Reading the interface of a calmodulin minibinder

The target is calmodulin, the calcium-sensing protein, from the ciliate Stentor coeruleus.

Target sequence: MEFSEKLSEVFNVLDKNDSKTIPISSLGKGLRASGLNPTESQIKEYVDGAELLNGNFIDFKEFEKIANKCKDANLVTKDEVMGYFESFDLNKEEYLSYEDLKKALCTSGDKLEEKDIDVLMKDFDRDNSGRINIRDFVEGLFNS

The site spans both of its lobes and mixes hydrophobic patches with charged side chains. We approach it with a minibinder of 79 residues in three helices.

Starting binder sequence: MLSEEERYERLSKRFSGPQLEAILDFIQRKVLQRRFNRFRKEYRKEMAELYKRVRSEEEYREFKRLAKEKLEEILEIFP

Backbone model:
Amino acid sequence: MEFSEKLSEVFNVLDKNDSKTIPISSLGKGLRASGLNPTESQIKEYVDGAELLNGNFIDFKEFEKIANKCKDANLVTKDEVMGYFESFDLNKEEYLSYEDLKKALCTSGDKLEEKDIDVLMKDFDRDNSGRINIRDFVEGLFNS
Amino acid sequence: MLSEEERYERLSKRFSGPQLEAILDFIQRKVLQRRFNRFRKEYRKEMAELYKRVRSEEEYREFKRLAKEKLEEILEIFP
């Protein structure tokens, strides 16, 4: 699916009143649903900038402009994500157990739910060993 | 000598506090994006089949309303 098609689809859904605008508070959701991964700090920057120029609502042209800026920004690298998960692989087995994933993703930050971990295990634990390979998982996240 | 303390020490040697926050946020959002993309794929298949059965302007307006409603539900995956 083309990036511009993703942007248009997401914008139209978030435009609940068919006003050709979306609330600025929806910007983070819109960017992430479009396949982008801005940090919370970047979203705040985009929101503050848009609010100053446009008020509490933005049109598709402004949404697309912000999305393209976000697309071009420096992003979290595969090596950084690998490094994060390696910290949970205390025995250097190159695998993460269900419990390792819970500790990594469900206890800090914008905590995921156990059902999210269940889906990951279903997708990546193909031999039903109770563990997932770190590299396979990180590759899967980046090739979503 | 707890595994949590060893983990924290490893992370703090590699990454600053702000870096760790960005990395964790990215990972958590990618997991949610993966789930969203799976539902979007199924949604598109379902909507394509329903569109084949649309015969009138009234049915088309109802189809558009349903399509928007279903995708809106899927977007709730993101906070």

Nothing here has been assayed; every structure and every effect on binding is a model's prediction.

The binder's first helix lies along the target from Gly83 to Leu90. Its long second helix passes the target's Tyr84, Leu120 and Asp123 and reaches into the other lobe, where the third helix meets the target's Val13, Leu14 and Lys29. Each variant is compared with the parent, meaning the best design so far.

Begin with I23L in the second helix, where isoleucine rests against the target's Glu80 and Tyr84. Would we expect this variant to bind less well than the parent?

Prediction: No, comparable binding is expected. Leucine keeps both contacts and adds the target's Val81, while the binder's Ile27 loses the target's Leu105. Either branched side chain seems to serve, and the parent stays.

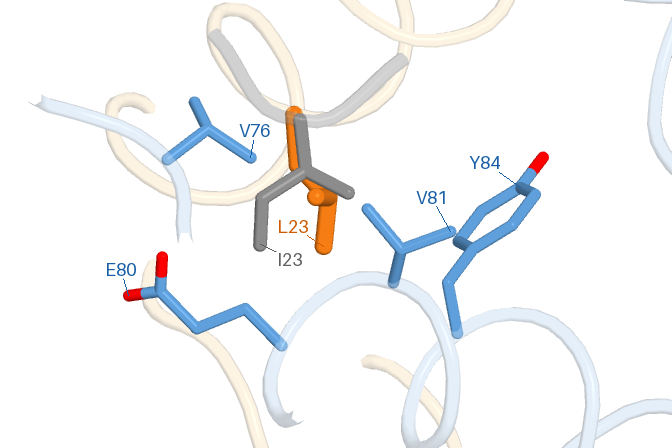
I23L, with the old side chain in gray, the new one in orange, and the target's Val76, Glu80, Val81 and Tyr84 in blue. Each close-up shows one of several predicted models, with close polar atoms joined by dashes; only those that persist from model to model count as bonds in the text.

P79D replaces the binder's terminal proline, which only grazes the target's Lys29 and Asp110. Does it raise, lower or preserve binding?

Prediction: It raises binding in the model. Aspartate forms a salt bridge with the target's Lys29. Although the binder's Gln28 and Arg29 lose contacts with the target's Asp110, giving a nearly idle position a complementary charge plausibly accounts for the gain. P79D is carried forward.

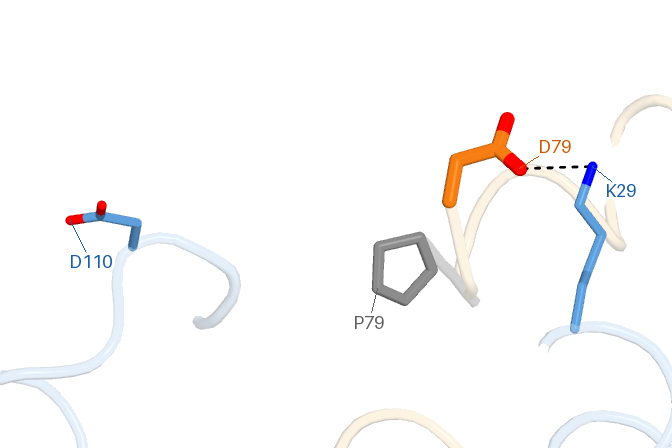
P79D beside the target's Lys29 and Asp110.

F26Y adds a hydroxyl to a second-helix ring that sits among the target's Asn37, Val76, Val81 and Phe142. Is this variant worth making if we want tighter binding?

Prediction: No, it is predicted to bind worse. Tyrosine keeps those neighbors and reaches the target's Asn74. Nearby, the binder's Arg29 gives up a salt bridge with the target's Glu40 and gains backbone hydrogen bonds. The cost may lie in that rearrangement, but the contacts do not settle it. Phenylalanine stays.

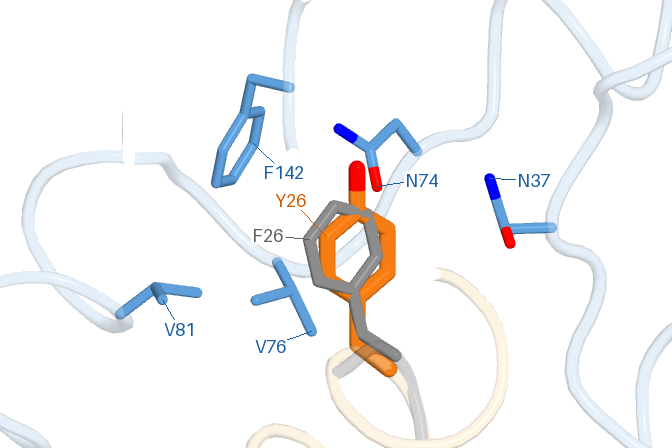
F26Y among the target's Asn37, Asn74, Val76, Val81 and Phe142.

Further along that helix, the binder's Gln33 touches the target's Gly35 and hydrogen bonds to the target backbone at Arg32 and Leu36. With Q33L, is binding tightened or loosened?

Prediction: Seemingly neither. Leucine still touches Gly35 but cannot make the hydrogen bonds. Perhaps they bring little net benefit, since a polar group must shed water to form them. The parent is unchanged.

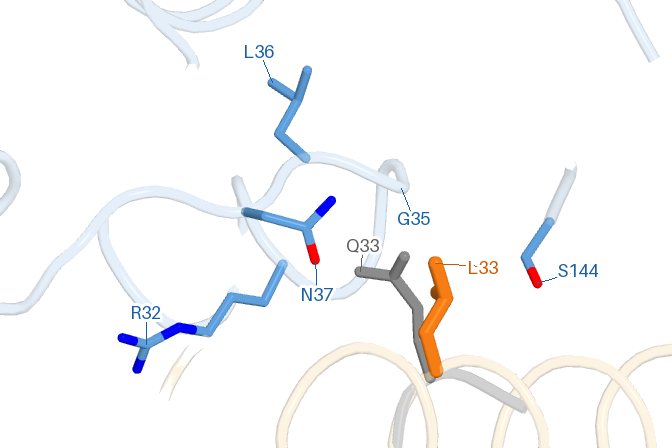
Q33L with the target's Arg32, Gly35, Leu36 and Asn37.

In the first helix, the binder's Leu11 lies against the target's Tyr84 and Ser87. Does the L11I variant bind more tightly than the parent?

Prediction: No, computed binding is essentially unchanged. Isoleucine keeps Ser87 and loses Tyr84, which suggests that this particular contact with the ring is dispensable. Leucine is retained.

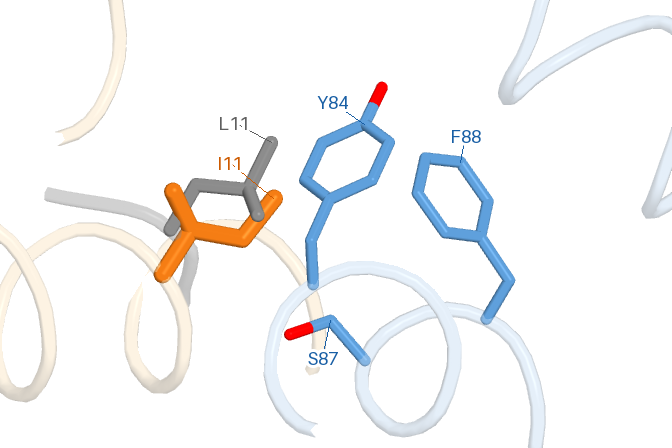
L11I near the target's Tyr84, Ser87 and Phe88.

L20I makes the same replacement early in the second helix, where leucine also leans on the target's Tyr84. Where does it belong: stronger binder, weaker binder or no change?

Prediction: No change. Isoleucine hardly reaches Tyr84, and the binder's Gln19 loses its hydrogen bond to the target's Glu80. Other binder residues still cover Tyr84, which may explain the tolerance. We keep the parent.

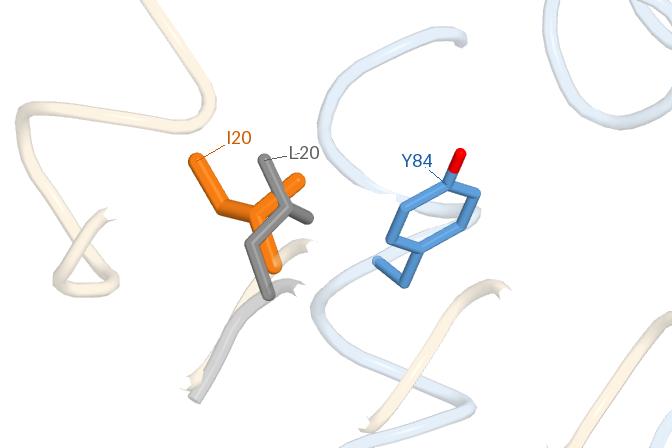
L20I beside the target's Tyr84.

Return to the end of the binder, where Asp79 pairs with the target's Lys29. Would we expect the D79Y variant to bind less well than the parent?

Prediction: Yes, weaker binding is expected. The salt bridge disappears, and tyrosine only brushes the target's Lys29 and Arg32. With both proline and tyrosine faring worse than aspartate, the negative charge appears to be what counts. Asp79 stays.

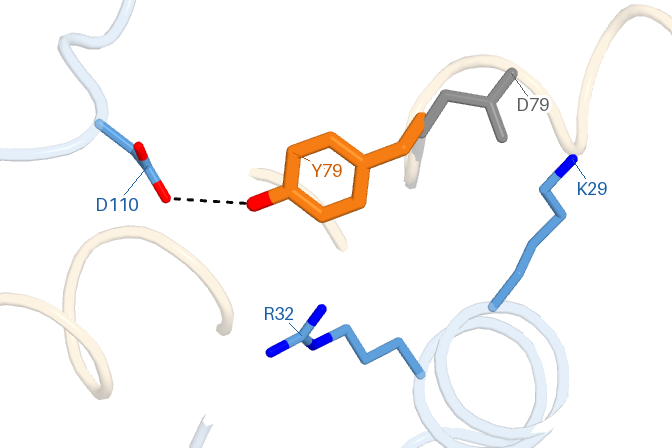
D79Y with the target's Lys29, Arg32 and Asp110.

L24Y puts a larger side chain with a polar tip on the second helix, where leucine contacts the target's Tyr84. Is binding raised, lowered or preserved?

Prediction: It is preserved. The new tyrosine leaves Tyr84, hydrogen bonds to the target's Thr107 and Asp110, and rests against the latter. This looks like an even trade of hydrophobic contact for polar contact, and the replacement is not kept.

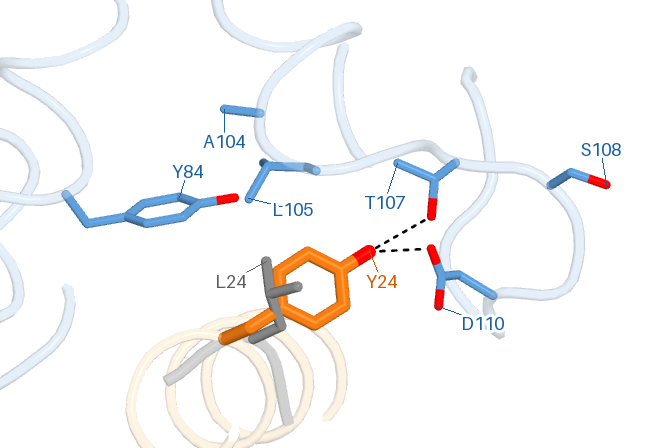
L24Y with the target's Tyr84, Thr107, Ser108 and Asp110.

Midway along the second helix, the binder's Arg34 forms a salt bridge with the target's Asp123 and touches its Phe124. If tighter binding is our goal, is R34Y worth synthesizing?

Prediction: Yes, likely so, as modelled binding improves. Tyrosine hydrogen bonds to Asp123 and settles against that residue and the target's Leu120, Phe124, Leu141 and Ser144. The ring probably fills this hydrophobic patch better than arginine does, while the hydroxyl keeps a polar link to the acid. R34Y joins P79D in the parent.

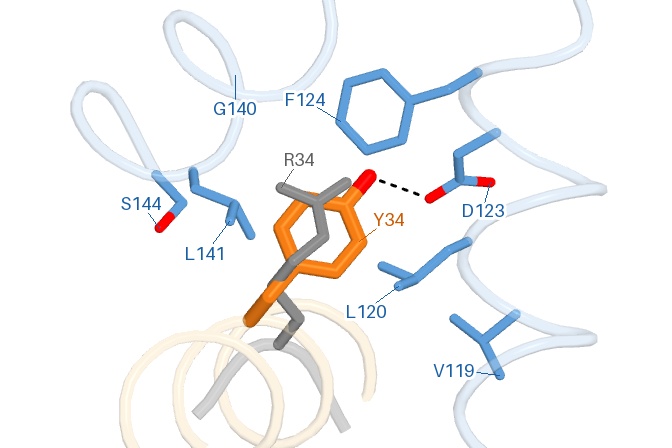
R34Y among the target's Leu120, Asp123, Phe124, Leu141 and Ser144.

In this new parent, the binder's Phe26 still contacts the target's Asn37, Val76, Val81 and Phe142, and its backbone hydrogen bonds to that asparagine. Does F26Y tighten or loosen binding here?

Prediction: Neither, by the look of it. Tyrosine makes the same contacts, and nothing shifts elsewhere. The earlier penalty therefore seems to depend on the surrounding design. Phenylalanine remains.

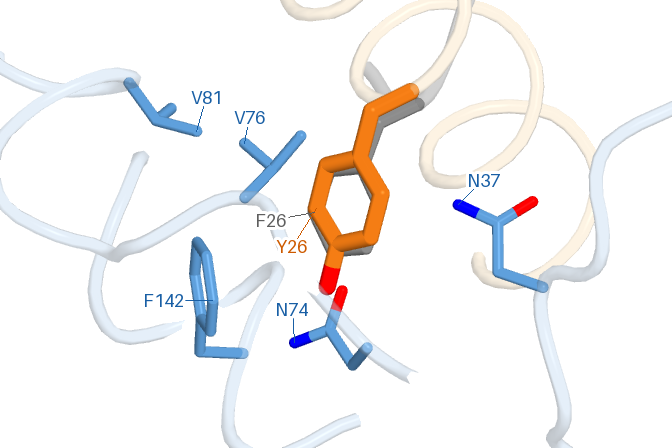
F26Y with the target's Asn37, Val76, Val81 and Phe142.

Q33R brings a positive charge to the binder position where glutamine touches the target's Gly35 and bonds to its backbone at Arg32 and Leu36. Does this variant bind more tightly than the parent?

Prediction: No, predicted binding is weaker. Arginine keeps Gly35 and hydrogen bonds to the backbone of the target's Ala33, but it sits close to the target's Lys6. The binder's Phe36 and Arg40 lose their hold on Ala33, and its Tyr34 loses the target's Leu141. Since neutral leucine is tolerated, charge repulsion and displaced neighbors are likelier causes than the loss of glutamine's bonds. The replacement is dropped.

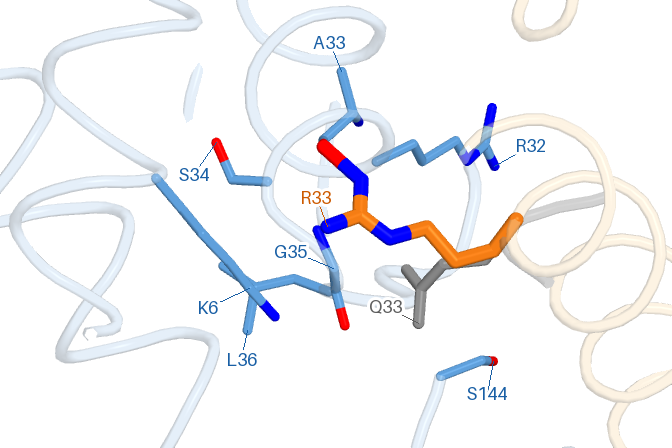
Q33R near the target's Lys6, Arg32, Ala33, Gly35 and Leu36.

Now take R7N, R35F and L75M together, one in each helix. The binder's Arg7 contacts the target's Phe88, Leu90 and like-charged Lys103. Its Arg35 forms a salt bridge with the target's Asp116, and its Leu75 rests on the target's Val13 and Leu14. Is this a stronger binder, a weaker binder or no change?

Prediction: A stronger binder, as computed. Asn7 keeps Phe88, and the binder's Ser3 gains a hydrogen bond to Lys103. Phe35 gives up the salt bridge but lies against the target's Asp116, Val119 and Leu120. Met75 keeps leucine's partners and extends to the target's Lys29 and Ala33. Relief of repulsion and broader packing could both help, despite some lost contact with the target's Leu112, but we cannot credit any one replacement. All three are carried forward.

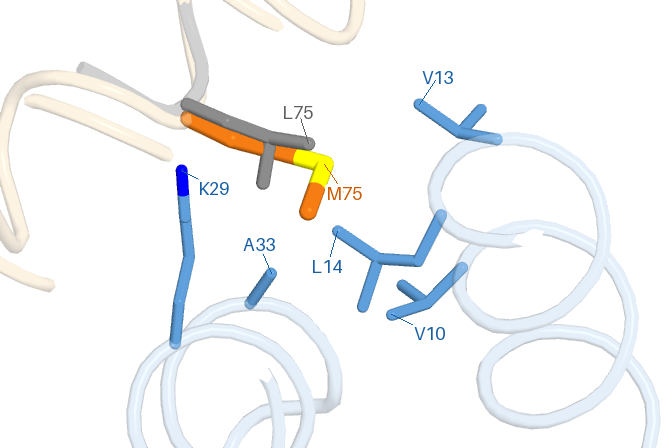
L75M with the target's Val10, Val13, Leu14, Lys29 and Ala33.

The binder's Gln33 still touches the target's Gly35 and bonds to its backbone at Arg32 and Leu36. Would we expect Q33L to weaken binding in this parent?

Prediction: No, we would expect comparable binding. Leucine again keeps only Gly35, while small contacts appear elsewhere, including the binder's Lys30 against the target's Leu141. Glutamine's hydrogen bonds again look dispensable, but the parent stands.

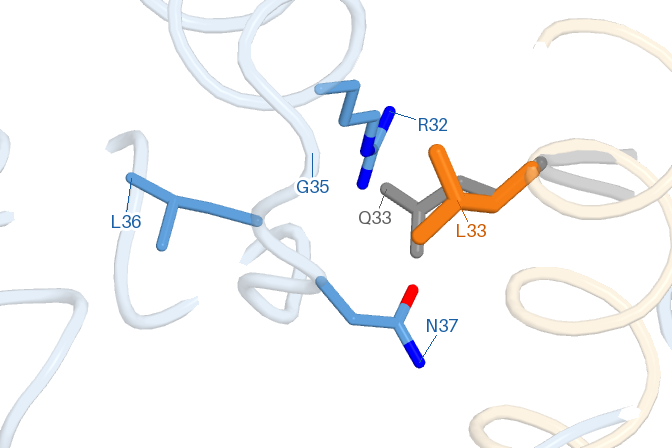
Q33L beside the target's Arg32, Gly35, Leu36 and Asn37.

In the second helix, the binder's Arg38 lies against the target's Val119 and Asp123 and forms a salt bridge with the latter. Does R38K raise, lower or preserve binding?

Prediction: It preserves binding in the model. Lysine keeps the salt bridge without the packing, which suggests that arginine's extra bulk adds little. The parent keeps arginine.

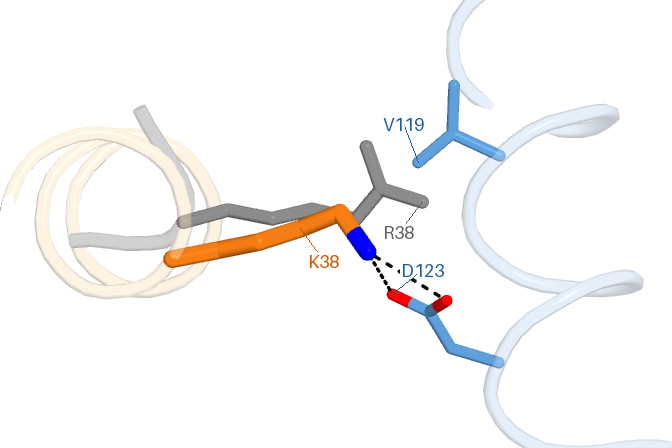
R38K with the target's Val119 and Asp123.

Consider F26Y in the present parent, where phenylalanine remains among the target's Asn37, Val76, Val81 and Phe142. Is it worth making for tighter binding?

Prediction: Probably not, since modelled binding looks unchanged. Tyrosine keeps those neighbors, and its backbone hydrogen bonds to the target's Asn37. The ring common to both residues seems to do the work, and the replacement is not adopted.

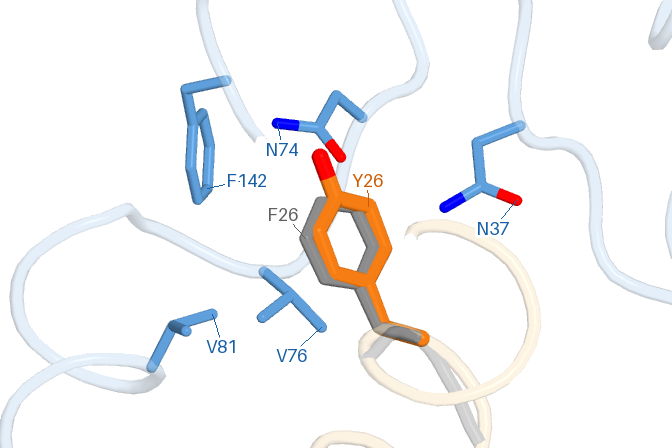
F26Y near the target's Asn37, Asn74, Val76, Val81 and Phe142.

L11A trims a first-helix leucine that now touches the target's Tyr84, Ser87 and Phe88. Is binding tightened or loosened?

Prediction: Apparently neither. Alanine makes only glancing contact with Ser87, and the binder's Ser3, Arg10 and Phe15 also lose contacts. The contacts do not explain why this costs so little, though this part of the helix may bear little of the load. The parent stays.

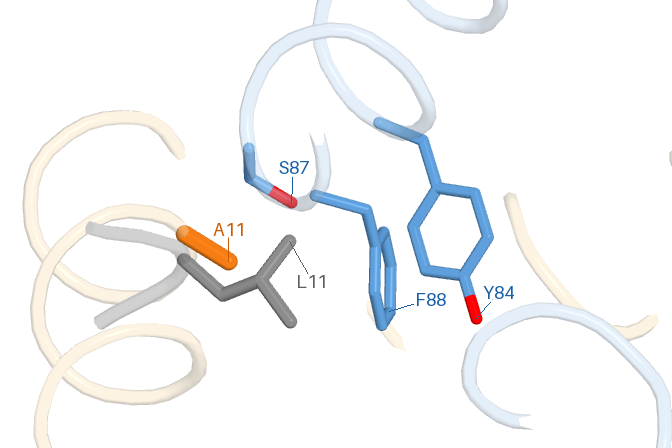
L11A with the target's Tyr84, Ser87 and Phe88.

One turn earlier, the binder's Asn7 rests on the target's Phe88. Does the N7S variant bind more tightly than the parent?

Prediction: No, predicted binding is much the same. Serine keeps Phe88 and adds a hydrogen bond to the backbone of the target's Ser87. Either small polar residue seems to suit the position, and asparagine is retained.

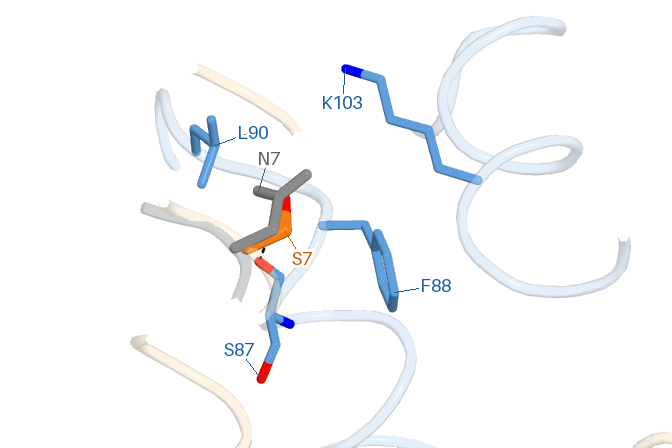
N7S among the target's Ser87, Phe88, Leu90 and Lys103.

Now combine L11A, F26Y and R38K. In the parent, Leu11 touches the target's Tyr84, Ser87 and Phe88; Phe26 touches its Asn37, Val76, Val81 and Phe142; and Arg38 touches its Val119 and pairs with its Asp123. Which is it: stronger binder, weaker binder or no change?

Prediction: No change. Ala11 keeps only Ser87, Tyr26 keeps the ring's neighbors, and Lys38 keeps the salt bridge. Replacements that are individually neutral in this parent appear to stay neutral together, and none is carried forward.

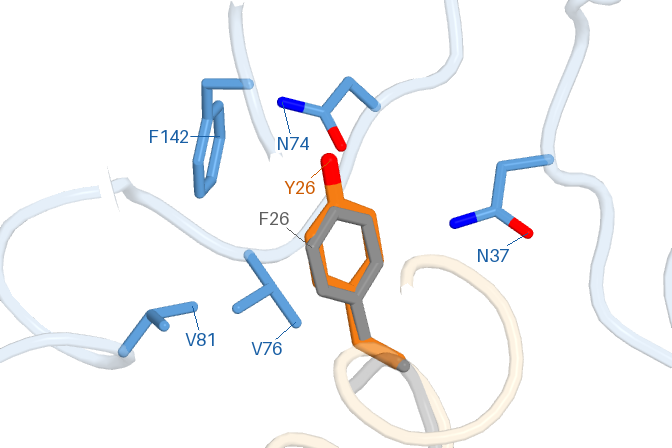
F26Y, from the combined variant, with the target's Asn37, Val76, Val81 and Phe142.

The best design overall thus carries R7N, R34Y, R35F, L75M and P79D. It is predicted to bind far better than the starting design, and its interface is modelled with confidence.

Final binder sequence: MLSEEENYERLSKRFSGPQLEAILDFIQRKVLQYFFNRFRKEYRKEMAELYKRVRSEEEYREFKRLAKEKLEEIMEIFD

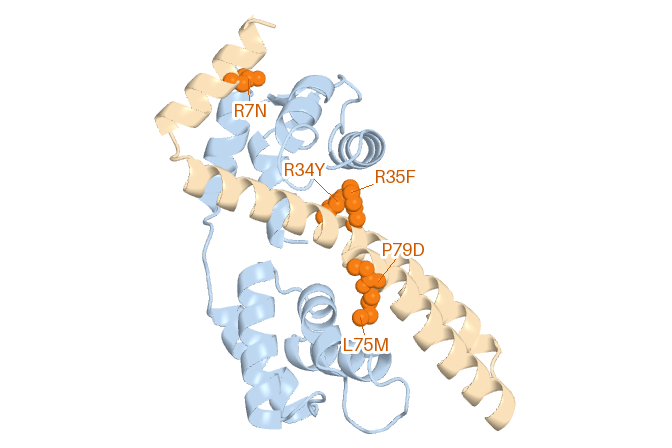
The whole final complex, with the target in pale blue, the binder in pale orange, and the side chains that differ from the start as orange spheres.

What, then, does this calmodulin want from a binder? The predictions most clearly favor tyrosine at binder position 34, where it meets the target's Leu120, Phe124 and Leu141 while bonding to its Asp123, and an acidic side chain at position 79, facing the target's Lys29. They also favor, as a set, a small polar residue at binder position 7, phenylalanine at 35 and methionine at 75.

These sit around a hydrophobic framework. The binder's Ile23, Phe26 and Ile27 cover the target around Val81 and Tyr84, and its Leu71, Met75 and Phe78 cover the target around Val13 and Ala33. Either arginine or lysine at binder position 38 can pair with the target's Asp123. The replacements tried at binder positions 11, 20, 23 and 24 leave predicted binding about level, as does leucine at 33.

The predictions argue against arginine at binder position 33, near the target's Lys6, and against giving up the charge at 79. They also favor keeping phenylalanine at 26, since tyrosine there is neutral at best and lowers predicted binding in one parent.